How does an antibody grip a surface where charged side chains sit right beside greasy ones? On this DUF86 domain-containing protein from Clostridiaceae, the site combines an acidic helix, a charged loop and neighboring leucines and isoleucines. A binder must cover the hydrocarbon without leaving buried charges unpartnered.

Target: MNKERLIKIIEDMQECIVDINECLELLATRKDDKLIIKLSKSSLRQLFVSFHTILEDLCSIVLKEIKKYKIGITLHDSLIILKENGIINEETYVFLEKSRLLRNRISHRYKEPKHEELIEHILTYNNKFEEIVKIAKAYLRD

Starting antibody Fv: VH: QVQLQQSGAELVRPGTSVKVSCKASGYISVLNLIEWIKQRPGQGLEWIGVISVRYSLTNYNEKFRVKATLTADKSSSTAYMQLSSLTSDDSAVYFCARYLDFYWGQGTLVTVSA VL: DIVMTQAAPSVPVTPGESVSISCRSSKSIYDKWIGYPVFWFLQRPGQSPQVLIYRGSNRASGVPDRFSGSGSGTAFTLRISRVEAEDVGVYYCMQNFKSRLTFGSGTRLEIK

Here is the predicted structure of the unmutated complex.
């Protein structure tokens, strides 16, 4: 496993999570500032997409470590393999699968999630984002 | 580790201007919001305003809208506050703080003396 | 503006005992997603404020579990159990609701 690349992926993921949390706080505390609210909403959508890009990189490096990686593997298939190999539990799989499906809708004009739906998802699973980081860090201890 | 390093103490005369800096090191958040707070000797804390260092977007406490001007340099991750038309009422410690976790800089003492 | 009121300017305490510091907002500041956006800070002499409690009841990183925040409606409390000499300073509440921060006037904790 390339531990330098894994460290970078973990750092990128942690920074993304911090940024997501900043946007959530601003949406709650800066309700009277139209520009801050608009930027926070736009940033939150971009950050949510970025989280999944980073997640794909993380899944790729972990799948290679367990010799289950295939060129062109989807995030969906990656999550199934990680669950089947006991790397993520059922609860984490449900979170990540719901999250992936919501991310996919962001680019669809007629299926784009309402802002409130995105916020509700992120708040419901807020503590699960850090659990992904913990799973990733376990591979640094080799 | 995140740190907010503020510029040093200022001794200035009435009617002049002063510019205080607040440099962030370490992780820089998406909006990079920096709050500015005033504390006069023996008194409480008073919010001046906020700036997004990334976008140079500001929101002011109306009390300070004329007195304070918030600016930023994105490339150096530095927020600035300029205080104009200084009077003795402006003598205070001025803090910057990061919005998300309210980590505070060490403060900058501004003393306005005739 | 939302006024934050700390009615007691100082509170004496004997080391090892518990103390509560009160703060009231002029109106309800509840948000359904984050709860009460009320913060507690400690400022020791000659130092910058240090966050103790964020969003009403969450302890900041590195803050001992003898500090706790609570509240509902317009009434908020910082409780300090087993007070130590290092807890001396001025405690401020703050609200961070609707784009404007306002602070209480502060409550000085004094060792008897």

All structures and binding effects here come from computational prediction, and none has been measured in a laboratory. HC and LC mark the antibody's heavy and light chains, each numbered sequentially; residues without a chain label belong to the target.

## Candidate 1

What does HC L57H do in CDR-H2?

Result: Predicted binding is stronger, and this becomes the parent sequence. Leucine touches only L35. Histidine keeps that contact, reaches I36 and D33, and hydrogen-bonds to D33. A polar ring probably suits this border between hydrocarbon and acid.

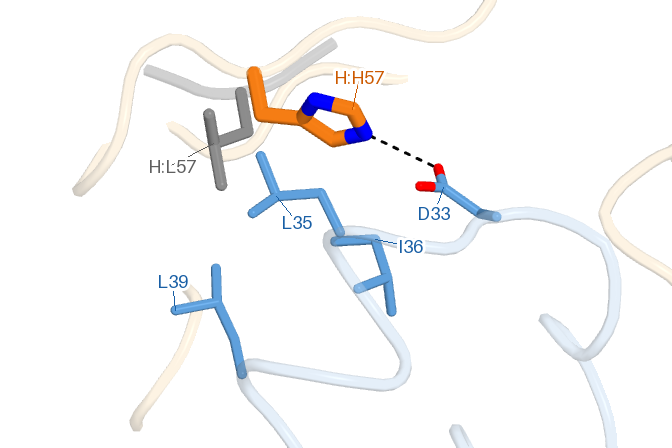
HC L57H near D33, L35, I36 and L39, with the old side chain gray, the new one orange and target residues blue. The close-ups each come from a single predicted structure, whose polar contacts are dashed; the text follows the consensus of the predictions, so the two can differ.

## Candidate 2

How does HC L100Y/LC K98E fare?

Result: Computed binding goes up, and both swaps are kept. The tyrosine retains leucine's contacts with E22 and E25 and adds N21. LC E98 leaves D32 but gains a backbone hydrogen bond to R30, while LC S99 now bonds to D32. Either swap could be responsible.

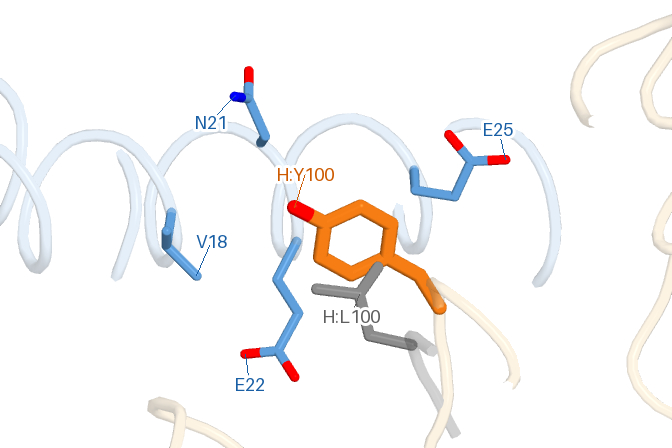
HC L100Y with V18, N21, E22 and E25.

## Candidate 3

What happens when HC S56G/LC N96P alters backbone flexibility?

Result: This is a poorer predicted binder, so the parent sequence stays. HC 56 has no lasting target contact either way. The proline still meets T29 but lacks asparagine's hydrogen bond to R30. Backbone bonds to E22, R30 and D32 vanish elsewhere, suggesting that the loops shift.

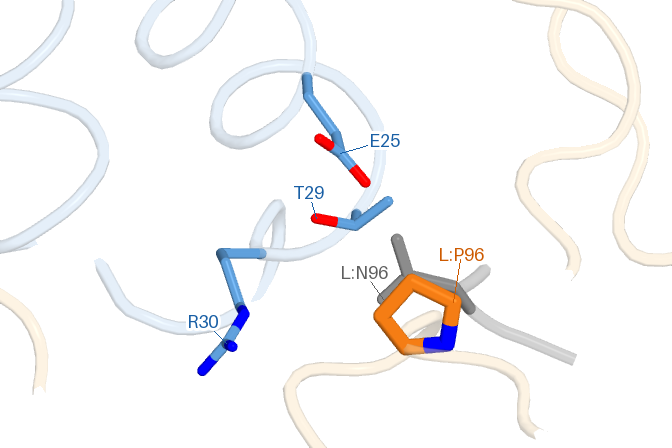
LC N96P with E25, T29 and R30.

## Candidate 4

Does HC D101P matter in CDR-H3?

Result: Predicted binding is about the same, and the swap is set aside. Aspartate has no steady partner on the target, and proline only grazes V18. Backbone hydrogen bonds from HC V30 and HC L31 disappear at no evident cost.

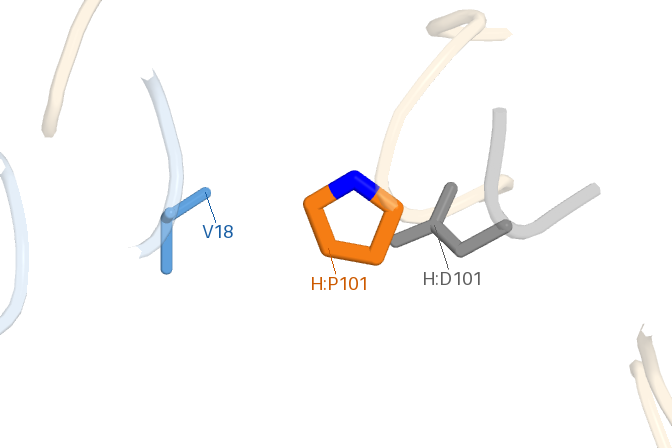
HC D101P beside V18.

## Candidate 5

And the same proline in HC D101P/LC I29L?

Result: The pair is more likely to bind, by the model, and joins the parent sequence. Neither position holds the target before or after. Since proline alone changes little, LC I29L appears to matter, by itself or in combination. HC Y99 gains E22 and LC E98 loses its backbone bond to T29, which hardly explains the gain.

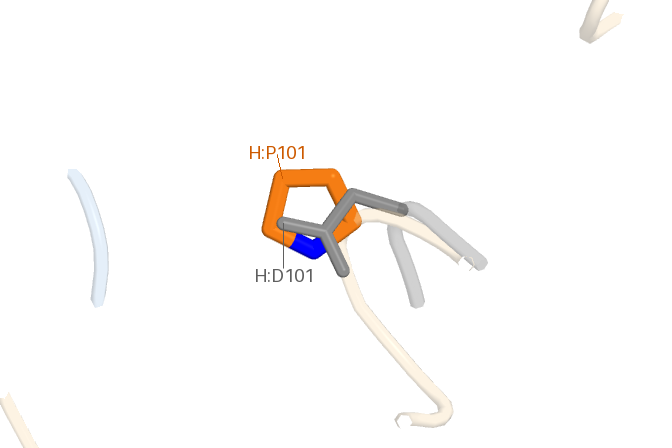
HC D101P, with no target residue near enough to draw.

## Candidate 6

What follows from HC E35G/LC S99T?

Result: Computed binding holds level, and neither swap is kept. Glycine removes the salt bridge to R30. Threonine preserves serine's hydrogen bond to D32 but no longer rests against R30. The salt bridge seems dispensable in this combination.

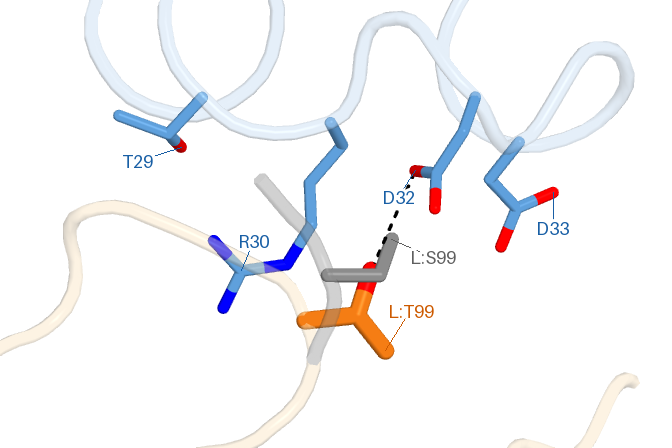
LC S99T with T29, R30, D32 and D33.

## Candidate 7

What if HC L33N/Y99N puts amides at the center?

Result: Predicted binding is much weaker, and the candidate is dropped. HC Y99 lies across E22, E25, L26 and R30, hydrogen-bonding to T29 and the helix backbone, while HC L33 meets L26. Both asparagines merely brush the target. Losing the tyrosine's broad coverage is a likely cause, though it is not isolated.

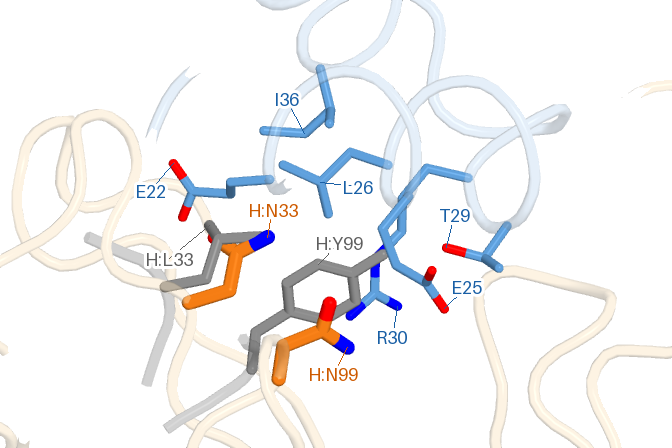
HC L33N/Y99N with E22, E25, L26, T29 and R30.

## Candidate 8

How about HC L33V by itself?

Result: Predicted binding is essentially unchanged, so leucine stays. The shorter valine scarcely reaches L26, while LC W33 picks up A28 and LC I34 picks up E25. Close packing from HC 33 appears optional.

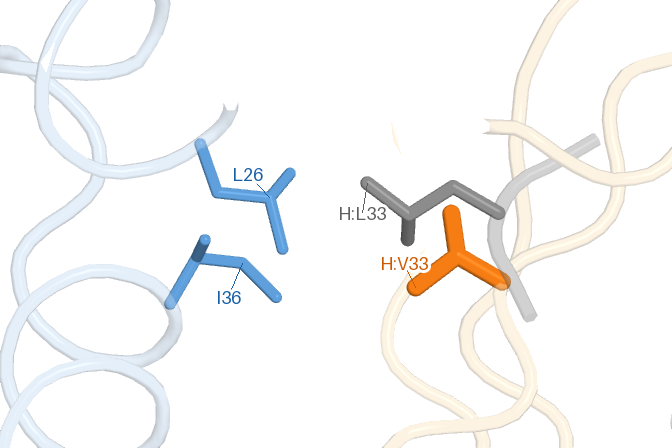
HC L33V near L26 and I36.

## Candidate 9

Where does LC D31W/I34L/S99R take us?

Result: Computed binding goes down sharply, and the parent sequence stands. Tryptophan covers E25, A28 and T29 but forfeits the salt bridge to K31. Leucine contacts L24 and L123 instead of A28, and arginine loses the bond to D32. HC Y99 also sheds its hydrogen bonds, so the new packing may come at the expense of polar pairing.

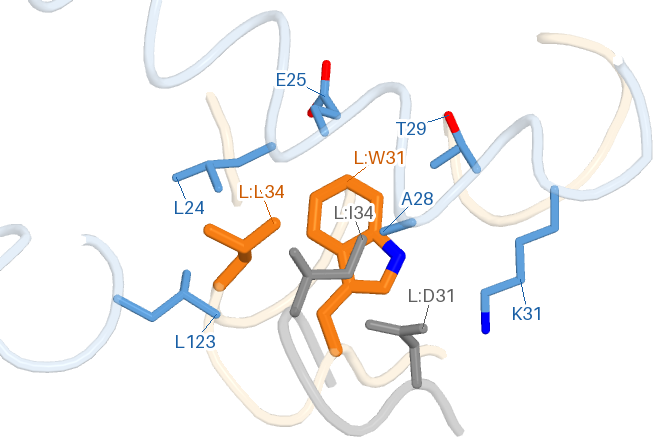
LC D31W/I34L with L24, E25, A28, T29, K31 and L123.

## Candidate 10

What should we expect from HC Y27F/Y55I/LC N96D?

Result: It is about as likely to bind, by the model, and is not adopted. Phenylalanine loses the hydrogen bond to D19 but adds V18, and isoleucine reaches L35 as well as L39. The aspartate forms a salt bridge with R30 while sitting near the like-charged E25. Gains and losses plausibly cancel.

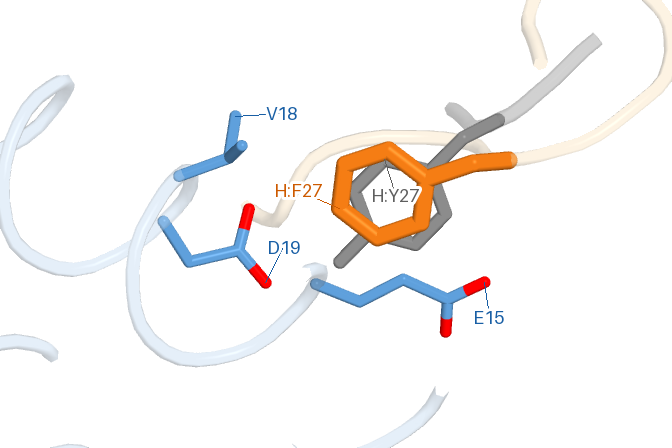
HC Y27F with E15, V18 and D19.

## Candidate 11

How does the site receive HC S29K/Y99H/LC I34Y?

Result: This is a far poorer predicted binder and is discarded. Lysine loses serine's hydrogen bond to E22. Histidine bonds to T29 and R30 and still touches L26, but gives up E22, E25 and the bonds to the helix backbone. LC Y34 spreads beyond A28 to L24, E25 and L123, apparently without compensating.

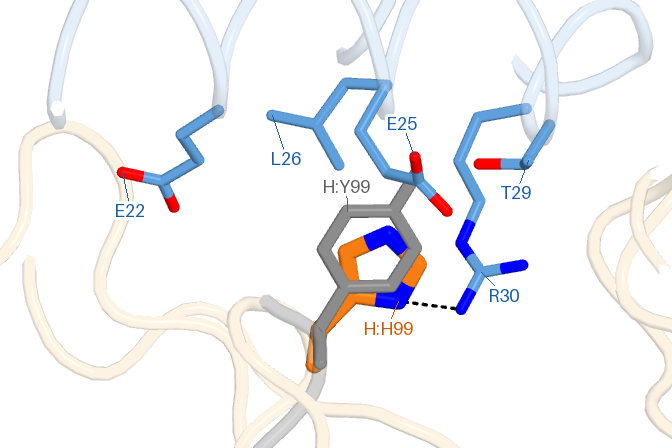
HC Y99H with E22, E25, L26, T29 and R30.

## Candidate 12

What happens when familiar swaps meet a new one in HC L33V/S52L/LC N96P?

Result: This is expected to be a stronger binder and becomes the parent sequence. HC L52 settles against I36, where serine had no steady contact, and HC N59 gains a hydrogen bond to D33. Valine again loosens contact with L26, and proline again loses the bond to R30. The new leucine is a plausible contributor, but is never tested alone.

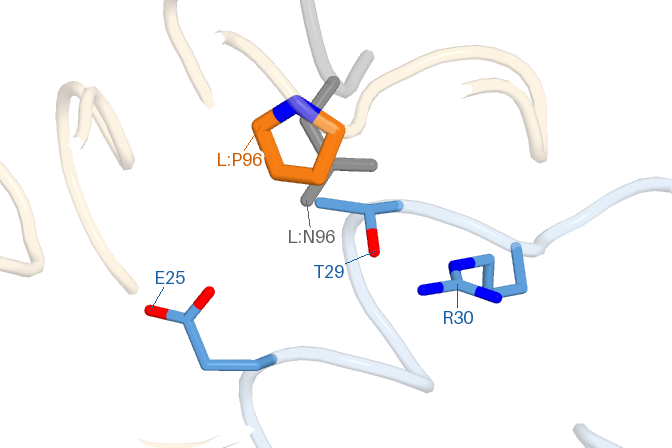
LC N96P beside E25, T29 and R30.

## Candidate 13

What do the rings of HC S29Y/L31Y do in CDR-H1?

Result: Predicted binding is weaker, and both are rejected. HC Y29 meets V18, where serine only skimmed D19 and E22. HC Y31 extends from L39 to E22, C23 and L26, with hydrogen bonds to L39, S40 and S43. LC S99 slips off R30, but the otherwise richer contacts do not explain the decline.

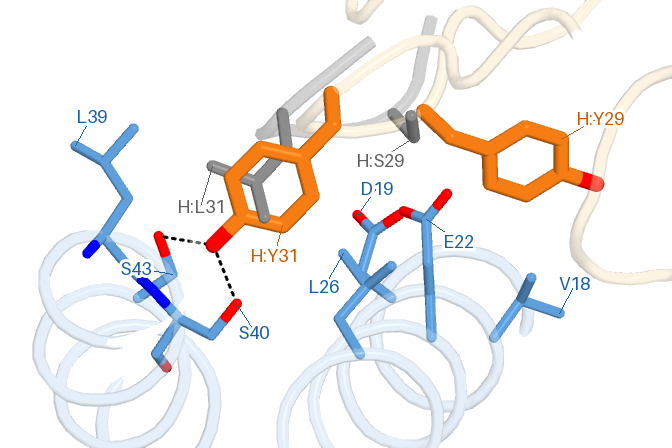
HC S29Y/L31Y with V18, D19, E22, L26, L39, S40 and S43.

## Candidate 14

How does HC N59E/LC S99F play out at the target's loop?

Result: Computed binding goes down, leaving the parent sequence in place. Glutamate replaces a hydrogen bond to D33 with a nearby like charge. Phenylalanine lies against R30, D32 and D33, but serine's bonds to T29 and D32 are gone. Both repulsion and covered, unpartnered acids could contribute.

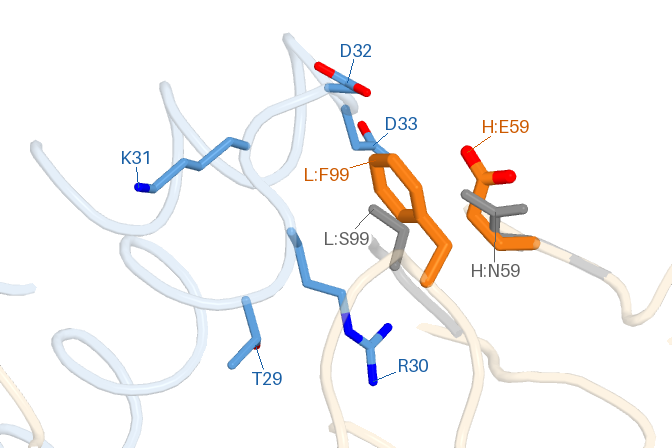
HC N59E/LC S99F with T29, R30, K31, D32 and D33.

## Candidate 15

What about HC Y27Q/L31F/LC P96I?

Result: It is much less likely to bind, by the model, and is dropped. Glutamine loses tyrosine's packing and hydrogen bonds at E15 and D19. Phenylalanine reaches beyond L39 to E22, C23, L26, S40 and S43, and isoleucine keeps T29. The missing ring at HC 27 or the added bulk at HC 31 may be responsible.

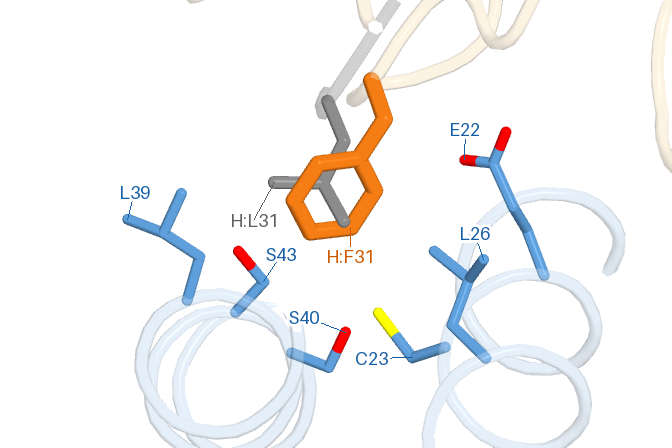
HC L31F with E22, C23, L26, L39, S40 and S43.

## Candidate 16

Which way does HC S29Y/LC R55H move things?

Result: It is expected to be a weaker binder and is not kept. Tyrosine turns serine's glancing contacts into packing on V18 and D19. LC R55 hydrogen-bonds to N21 and forms a salt bridge with E25, whereas histidine only hydrogen-bonds to E25. A shorter, mostly neutral side chain probably serves this acid less well.

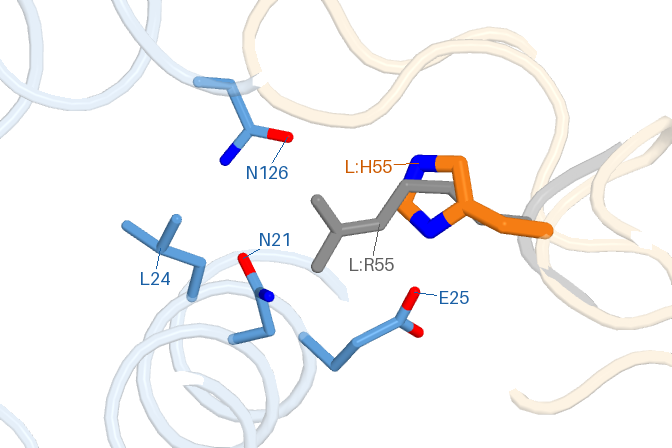
LC R55H with N21, L24, E25 and N126.

## Candidate 17

What comes of the larger side chains in HC Y100W/LC P96L/L101F?

Result: Computed binding stays about level, and the parent sequence is retained. Tryptophan covers N21, E22 and E25 just as tyrosine does. LC L96 adds R30 to the contact with T29, and LC 101 only grazes R30 either way. Some light-chain packing is lost elsewhere.

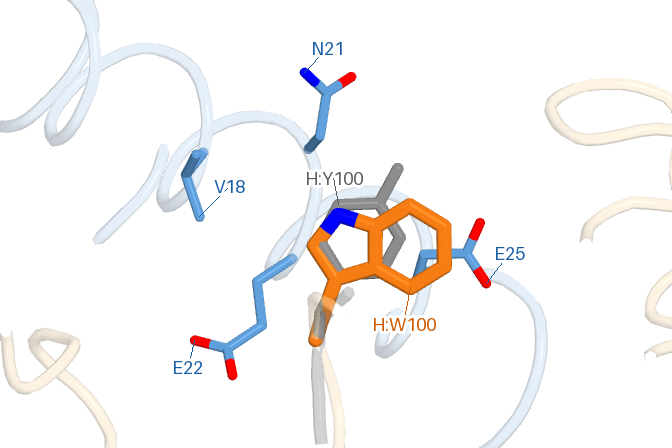
HC Y100W with V18, N21, E22 and E25.

## What does this target want?

The best design is candidate 12, carrying HC L33V/S52L/L57H/L100Y/D101P and LC I29L/N96P/K98E. It is a far better predicted binder than the start, with a confidently modelled interface.

Final sequence: VH: QVQLQQSGAELVRPGTSVKVSCKASGYISVLNVIEWIKQRPGQGLEWIGVILVRYSHTNYNEKFRVKATLTADKSSSTAYMQLSSLTSDDSAVYFCARYYPFYWGQGTLVTVSA VL: DIVMTQAAPSVPVTPGESVSISCRSSKSLYDKWIGYPVFWFLQRPGQSPQVLIYRGSNRASGVPDRFSGSGSGTAFTLRISRVEAEDVGVYYCMQPFESRLTFGSGTRLEIK

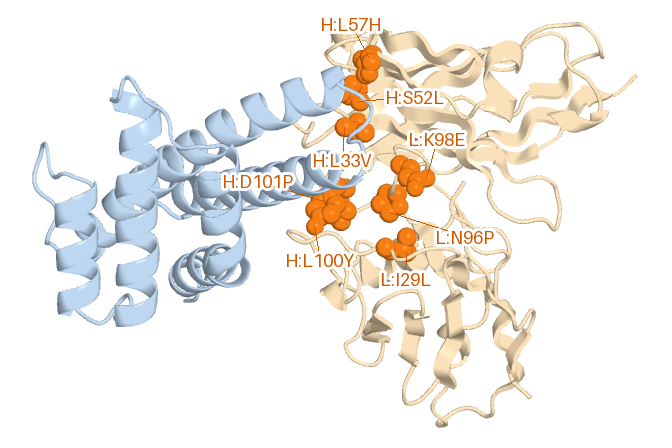
The final complex, with the target pale blue, the binder pale orange and changed side chains as orange spheres.

Along the acidic helix, the predictions favor large aromatics at HC 27, 99 and 100, with LC R55 pairing with E25. Near L35 and I36, they favor leucine at HC 52 and histidine at HC 57, the only swap shown to help alone. At the charged loop, they favor matched polar partners: HC N59 for D33, LC D31 for K31, and a small hydroxyl side chain at LC 99 for D32.

The cautions rest on combined swaps, so they are less certain. The predictions disfavor shrinking HC Y99, HC Y27 or LC R55, placing an acid beside D33, and adding bulk at HC 29, HC 31 or LC 99. They reward well-matched chemistry more reliably than extra contact.